# Editing a minibinder against a bacterial DUF192 protein

The target is a bacterial DUF192 domain-containing protein. Its binding site combines a helix with neighbouring loops, presenting aromatic side chains alongside positively charged ones.

Target sequence: MNEALKSARLYNKDGECLLSKVEIADTFRARFRGLLGRTRIEKDYGLLLVPCESIHMFFMKFAIDVFFLKERNGSYEIASTARNVKPWRMALAPRGTDAVLETAPGAMSAARSGDIITIS

Starting binder, a three-helix design of 72 residues: HNYTFKEVANIFVRIANEMGIDYSNLEKIDLKNKYDFAIKLAEWFLSNGDNQDAKEAAELLLEVAEEIKKEQ

All structures and binding effects described here are computed, not measured. Each candidate is built from and compared with the current lead, the best design up to that point.

## Candidate 1: Lys6Glu

Binder Lys6, in helix 1, only grazes target Ser54. Following Lys6Glu, the binder is predicted to bind more weakly. No reliable complex emerges, and so faint a contact does not explain the loss.

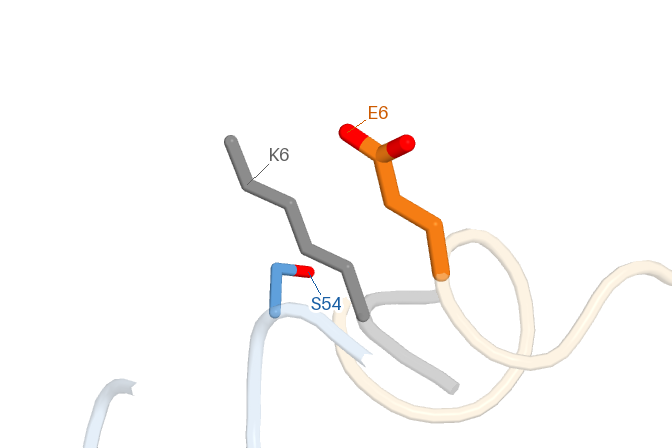
Lys6Glu beside target Ser54, with the old side chain gray, the new one orange and the target blue. The close-ups each come from a single predicted structure, whose polar contacts are dashed; some don't hold up in repeat predictions, and the text doesn't count them.

## Candidate 2: Ile68Trp

Binder Ile68, in helix 3, rests against target Phe59. In the model, the Ile68Trp variant seems to bind less strongly than the current lead. Its placement is uncertain, but the indole may be too bulky here.

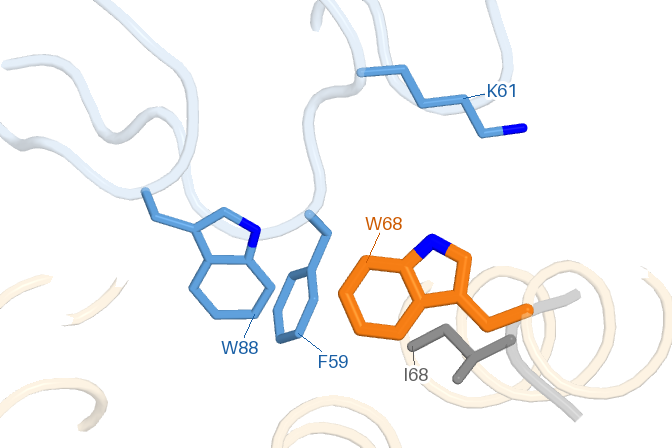
Ile68Trp with target Phe59, Lys61 and Trp88.

## Candidate 3: Val64Trp

One turn earlier, binder Val64 also touches target Phe59. In the presence of Val64Trp, predicted binding appears diminished. The new contacts cannot be assigned, though a large ring plausibly crowds the binder residues around target Phe59.

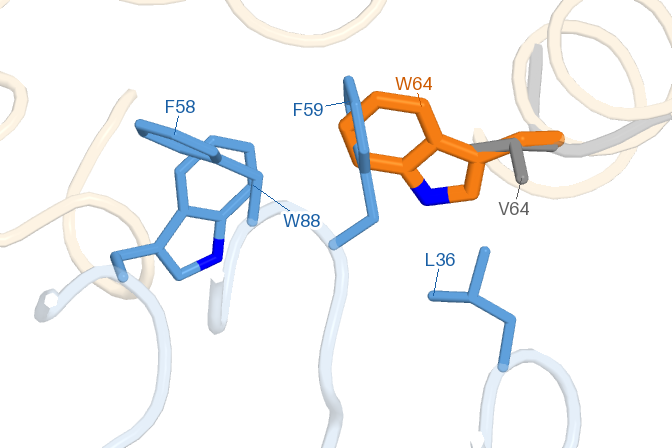
Val64Trp overlaid on the earlier pose, with target Leu36, Phe58, Phe59 and Trp88.

## Candidate 4: Asp53Glu

Binder Asp53, in helix 3, lies against Phe28 of the target helix. The computed verdict on Asp53Glu is beneficial, and the variant becomes the current lead.

Glutamate keeps that contact. Elsewhere, binder Phe12 reaches target Phe59 and binder Glu63 forms a salt bridge with target Arg29, while binder Phe5 and Glu56 lose target His56 and Arg29, respectively. The extra methylene may let the helices settle differently.

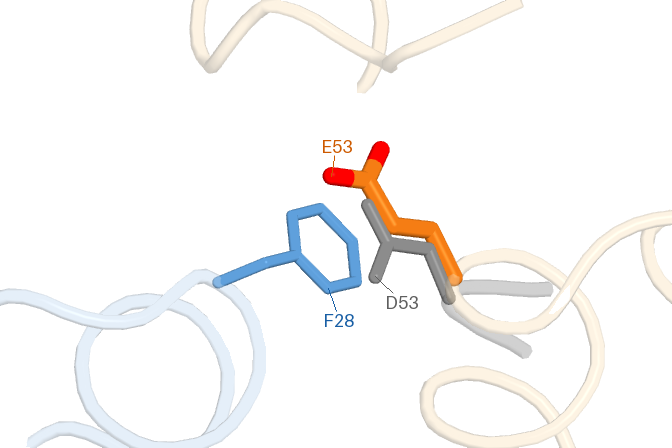
Asp53Glu against target Phe28.

## Candidate 5: Phe37Tyr

Binder Phe37, in helix 2, meets target Phe58, Phe59 and Trp88. Should Phe37Tyr be made, recognition is expected to deteriorate sharply. The model finds no dependable binding mode. A hydroxyl may be hard to accommodate among these rings in this particular lead.

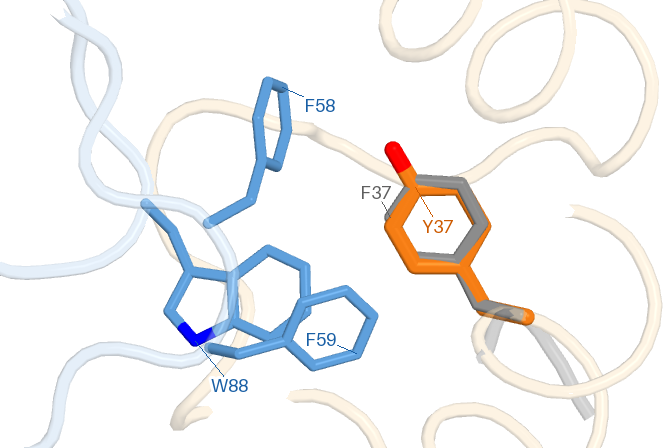
Phe37Tyr overlaid on the earlier pose, with target Phe58, Phe59 and Trp88.

## Candidate 6: Phe12Met/Leu60Glu

Binder Phe12, in helix 1, touches target Phe32, His56, Phe58 and Phe59. Binder Leu60, in helix 3, touches target Arg29, Phe32 and Arg33. Following Phe12Met/Leu60Glu, predicted binding is far weaker.

No trustworthy pose results. Burying a carboxylate against target Phe32 could be costly despite the nearby arginines, but the pair does not separate the two effects.

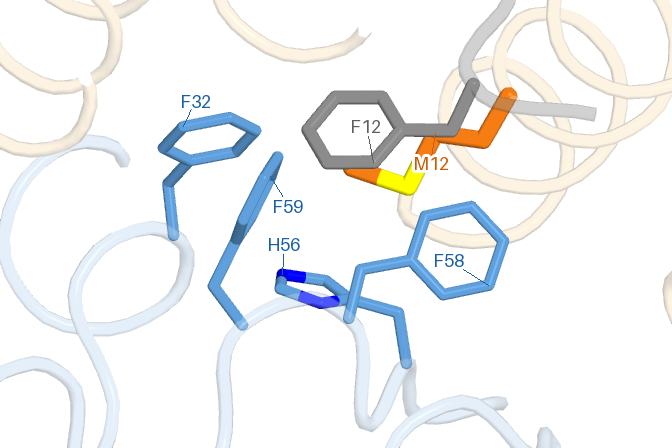
Phe12Met with target Phe32, His56, Phe58 and Phe59.

## Candidate 7: Tyr3Gln/Ile29Leu

Binder loop residues Tyr3 and Ile29 contact target Phe28 and Trp88, respectively. The Tyr3Gln/Ile29Leu variant seems, by prediction, to bind less strongly than the current lead.

Neither replacement holds a lasting contact. Binder Phe12 also loses target Phe59, and binder Val13 loses target Met90. Thinner hydrophobic packing is the likely cause, through either edit or both.

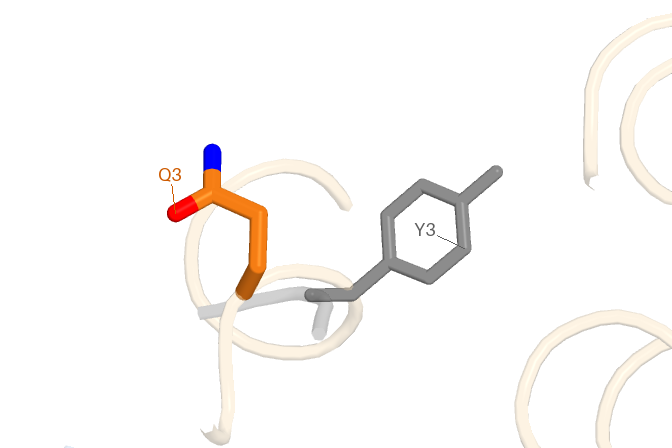
Tyr3Gln, with the old binder overlaid on the new pose and no target residue near enough to draw.

## Candidate 8: Ile29Val/Val64Ile

These edits shorten binder Ile29, which touches target Trp88, and enlarge binder Val64, which touches target Phe59. With both present, modelled binding appears diminished.

Binder Ile64 keeps target Phe59 and adds Leu36, but binder Val29 loses its contact. Both replacements at position 29 give up target Trp88, suggesting that isoleucine's shape matters, although neither is tested alone.

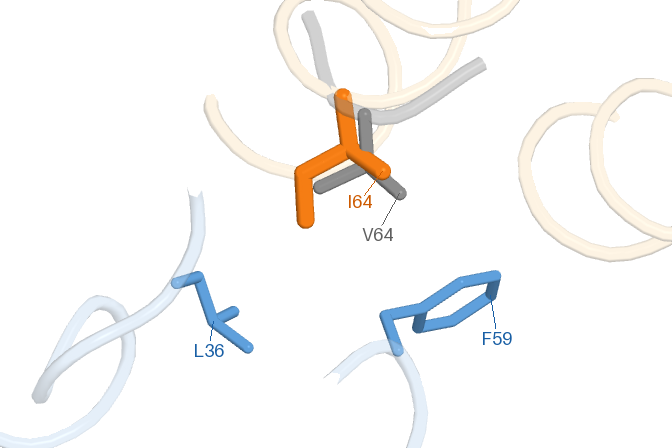
Val64Ile with target Leu36 and Phe59.

## Candidate 9: Glu53Tyr

Binder Glu53 sits against target Phe28. The computed verdict on Glu53Tyr is detrimental.

Tyrosine still meets that ring, but binder Phe12 loses target Phe59, and the salt bridge from binder Glu67 to target Lys61 disappears. The added bulk may shift the binder at the expense of distant contacts.

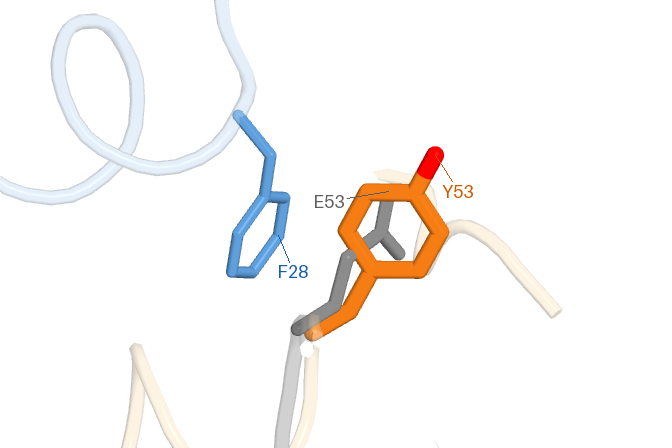
Glu53Tyr against target Phe28.

## Candidate 10: Phe5Met

Binder Phe5, in helix 1, contacts target Arg31, Phe32 and Cys52. Should Phe5Met be made, recognition is predicted to improve greatly, and the edit is carried forward.

Methionine keeps target Arg31 and Cys52, exchanges Phe32 for Phe28, and forms a backbone hydrogen bond to target Glu53, which binder Lys6 now touches too. A flexible side chain probably fits this spot better than a rigid ring, letting the backbone approach.

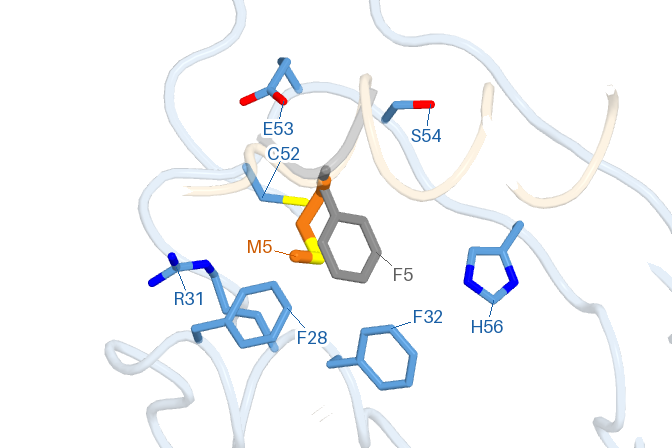
Phe5Met among target residues including Phe28, Arg31, Phe32, Cys52 and Glu53.

## Candidate 11: Glu56Lys

In the current lead, Glu56 of helix 3 again lies against target Arg29. Following Glu56Lys, the binder is predicted to bind much more weakly.

Lysine keeps the contact but brings two positive charges together. Binder Glu59 loses its salt bridge to the same arginine, and binder Met5 loses target Phe28. Repulsion is the likely explanation.

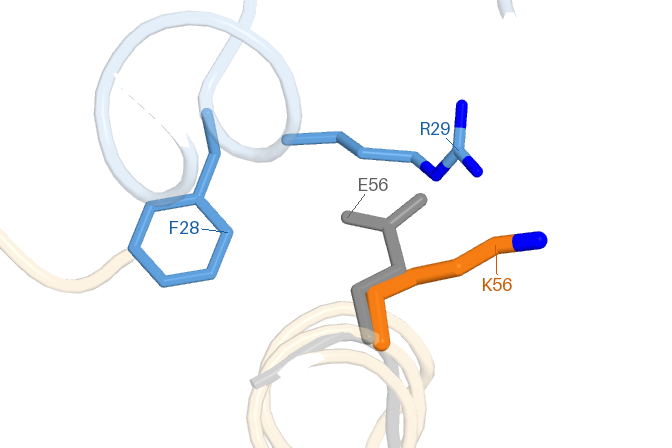
Glu56Lys near target Phe28 and Arg29.

## Candidate 12: Asn33Glu/Leu60Ile

Binder Asn33, in helix 2, has no persistent target contact, while binder Leu60 meets target Arg29, Phe32 and Arg33. In the model, the Asn33Glu/Leu60Ile variant seems to bind more strongly than the current lead, which it replaces.

Isoleucine keeps the same partners and glutamate gains none, so the contacts leave the gain unexplained. A closer fit or added negative charge could contribute.

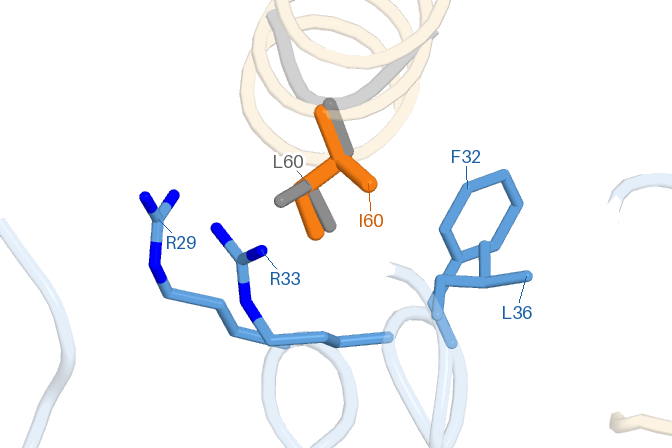
Leu60Ile with target Arg29, Phe32, Arg33 and Leu36.

## Candidate 13: Lys6Arg

Binder Lys6 now touches target Glu53 and Ser54, with a backbone hydrogen bond to the former. In the presence of Lys6Arg, predicted binding appears essentially unaffected, and lysine stays.

Arginine adds a hydrogen bond to the backbone of target Glu53 but gives up Ser54. These changes may cancel.

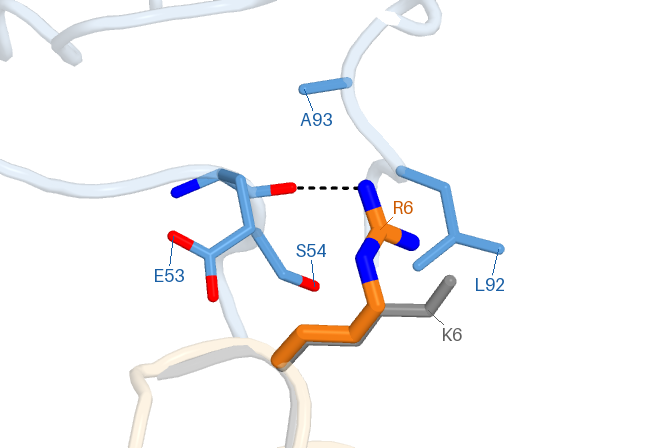
Lys6Arg with target Glu53, Ser54, Leu92 and Ala93.

## Candidate 14: Leu26Pro/Asn48Gln

Binder loop residue Leu26 contacts target Pro87 and Trp88, whereas binder Asn48, in helix 2, has no regular target partner. The computed verdict on Leu26Pro/Asn48Gln is beneficial, and both edits are kept.

Proline lies against target Trp88 and Arg89, binder Tyr23 loses target Trp88, and glutamine remains unengaged. Proline may stiffen the loop in a useful shape, although its contribution is not isolated.

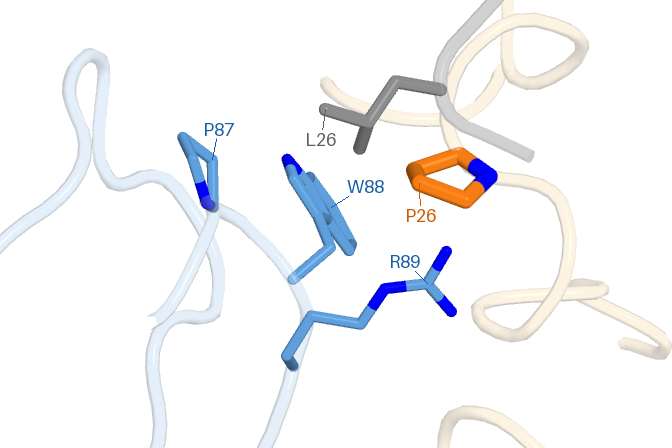
Leu26Pro with target Pro87, Trp88 and Arg89.

## Candidate 15: Asn17Asp/Phe37Tyr

Binder Asn17, in helix 1, makes no sustained target contact, and binder Phe37 still meets target Phe58, Phe59 and Trp88. Should Asn17Asp/Phe37Tyr be made, recognition is expected to continue about unaltered, so the current lead stands.

Tyrosine retains all three partners, and aspartate finds none. Phe37Tyr alone fares far worse in candidate 5, so the intervening edits or Asn17Asp may offset its cost.

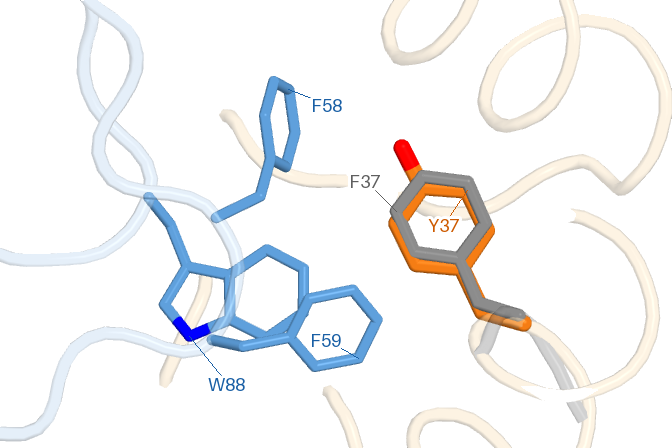
Phe37Tyr among target Phe58, Phe59 and Trp88.

## Candidate 16: Phe12Gln

Binder Phe12 spans target Phe32, His56, Phe58 and Phe59. Following Phe12Gln, the binder is predicted to bind about as strongly as before, and the edit is not kept.

Glutamine touches only target Phe58. The contacts do not explain this tolerance, a reminder that a well-connected residue is not necessarily essential.

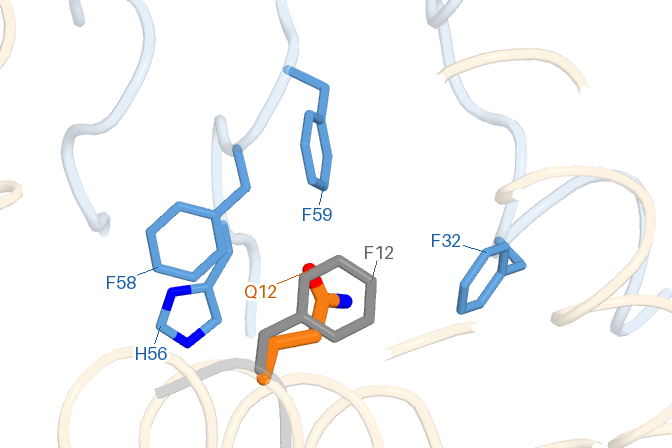
Phe12Gln with target Phe32, His56, Phe58 and Phe59.

## The resulting design

The best design overall is candidate 14, which carries Phe5Met/Leu26Pro/Asn33Glu/Asn48Gln/Asp53Glu/Leu60Ile. Its predicted binding is far better than that of the start, and its interface is modelled with confidence.

Final sequence: HNYTMKEVANIFVRIANEMGIDYSNPEKIDLKEKYDFAIKLAEWFLSQGDNQEAKEAAEILLEVAEEIKKEQ

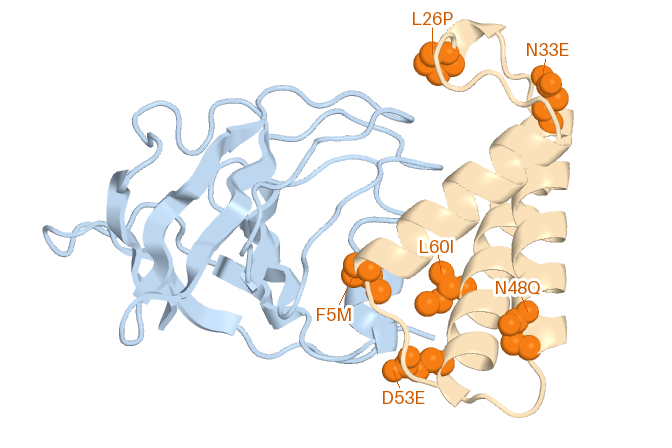
The final complex, with the target pale blue, the binder pale orange and side chains that differ from the start as orange spheres.

## What this target wants from a binder

The predictions favor hydrophobic coverage of two aromatic patches. Target Phe28 and Phe32 are covered by binder Tyr3, Met5, Val8, Phe45, Ala57, Ile60 and Leu61. Flexible methionine at binder position 5 gives the clearest single gain, and glutamate at binder position 53 outperforms both aspartate and tyrosine. Position 60 appears best kept aliphatic.

Target Phe58, Phe59 and Trp88 centre on binder Phe37, supported by Pro26, Ile29, Ala38, Leu41, Val64 and Ile68. The evidence for proline and for Ile29 comes only from paired edits. Binder Phe12 bridges both patches, yet glutamine is tolerated there in the final design.

Around these patches, the predictions favor acidic residues along binder helix 3: Glu56 and Glu59 facing target Arg29, Glu63 facing target Arg33, and Glu67 and Glu71 facing target Lys61. Binder position 6 accepts lysine or arginine.

On the binder, the predictions disfavor lysine at 56, glutamate at 6 and tryptophan at 64 or 68. Tyrosine at 37 is a risk that depends on the surrounding sequence.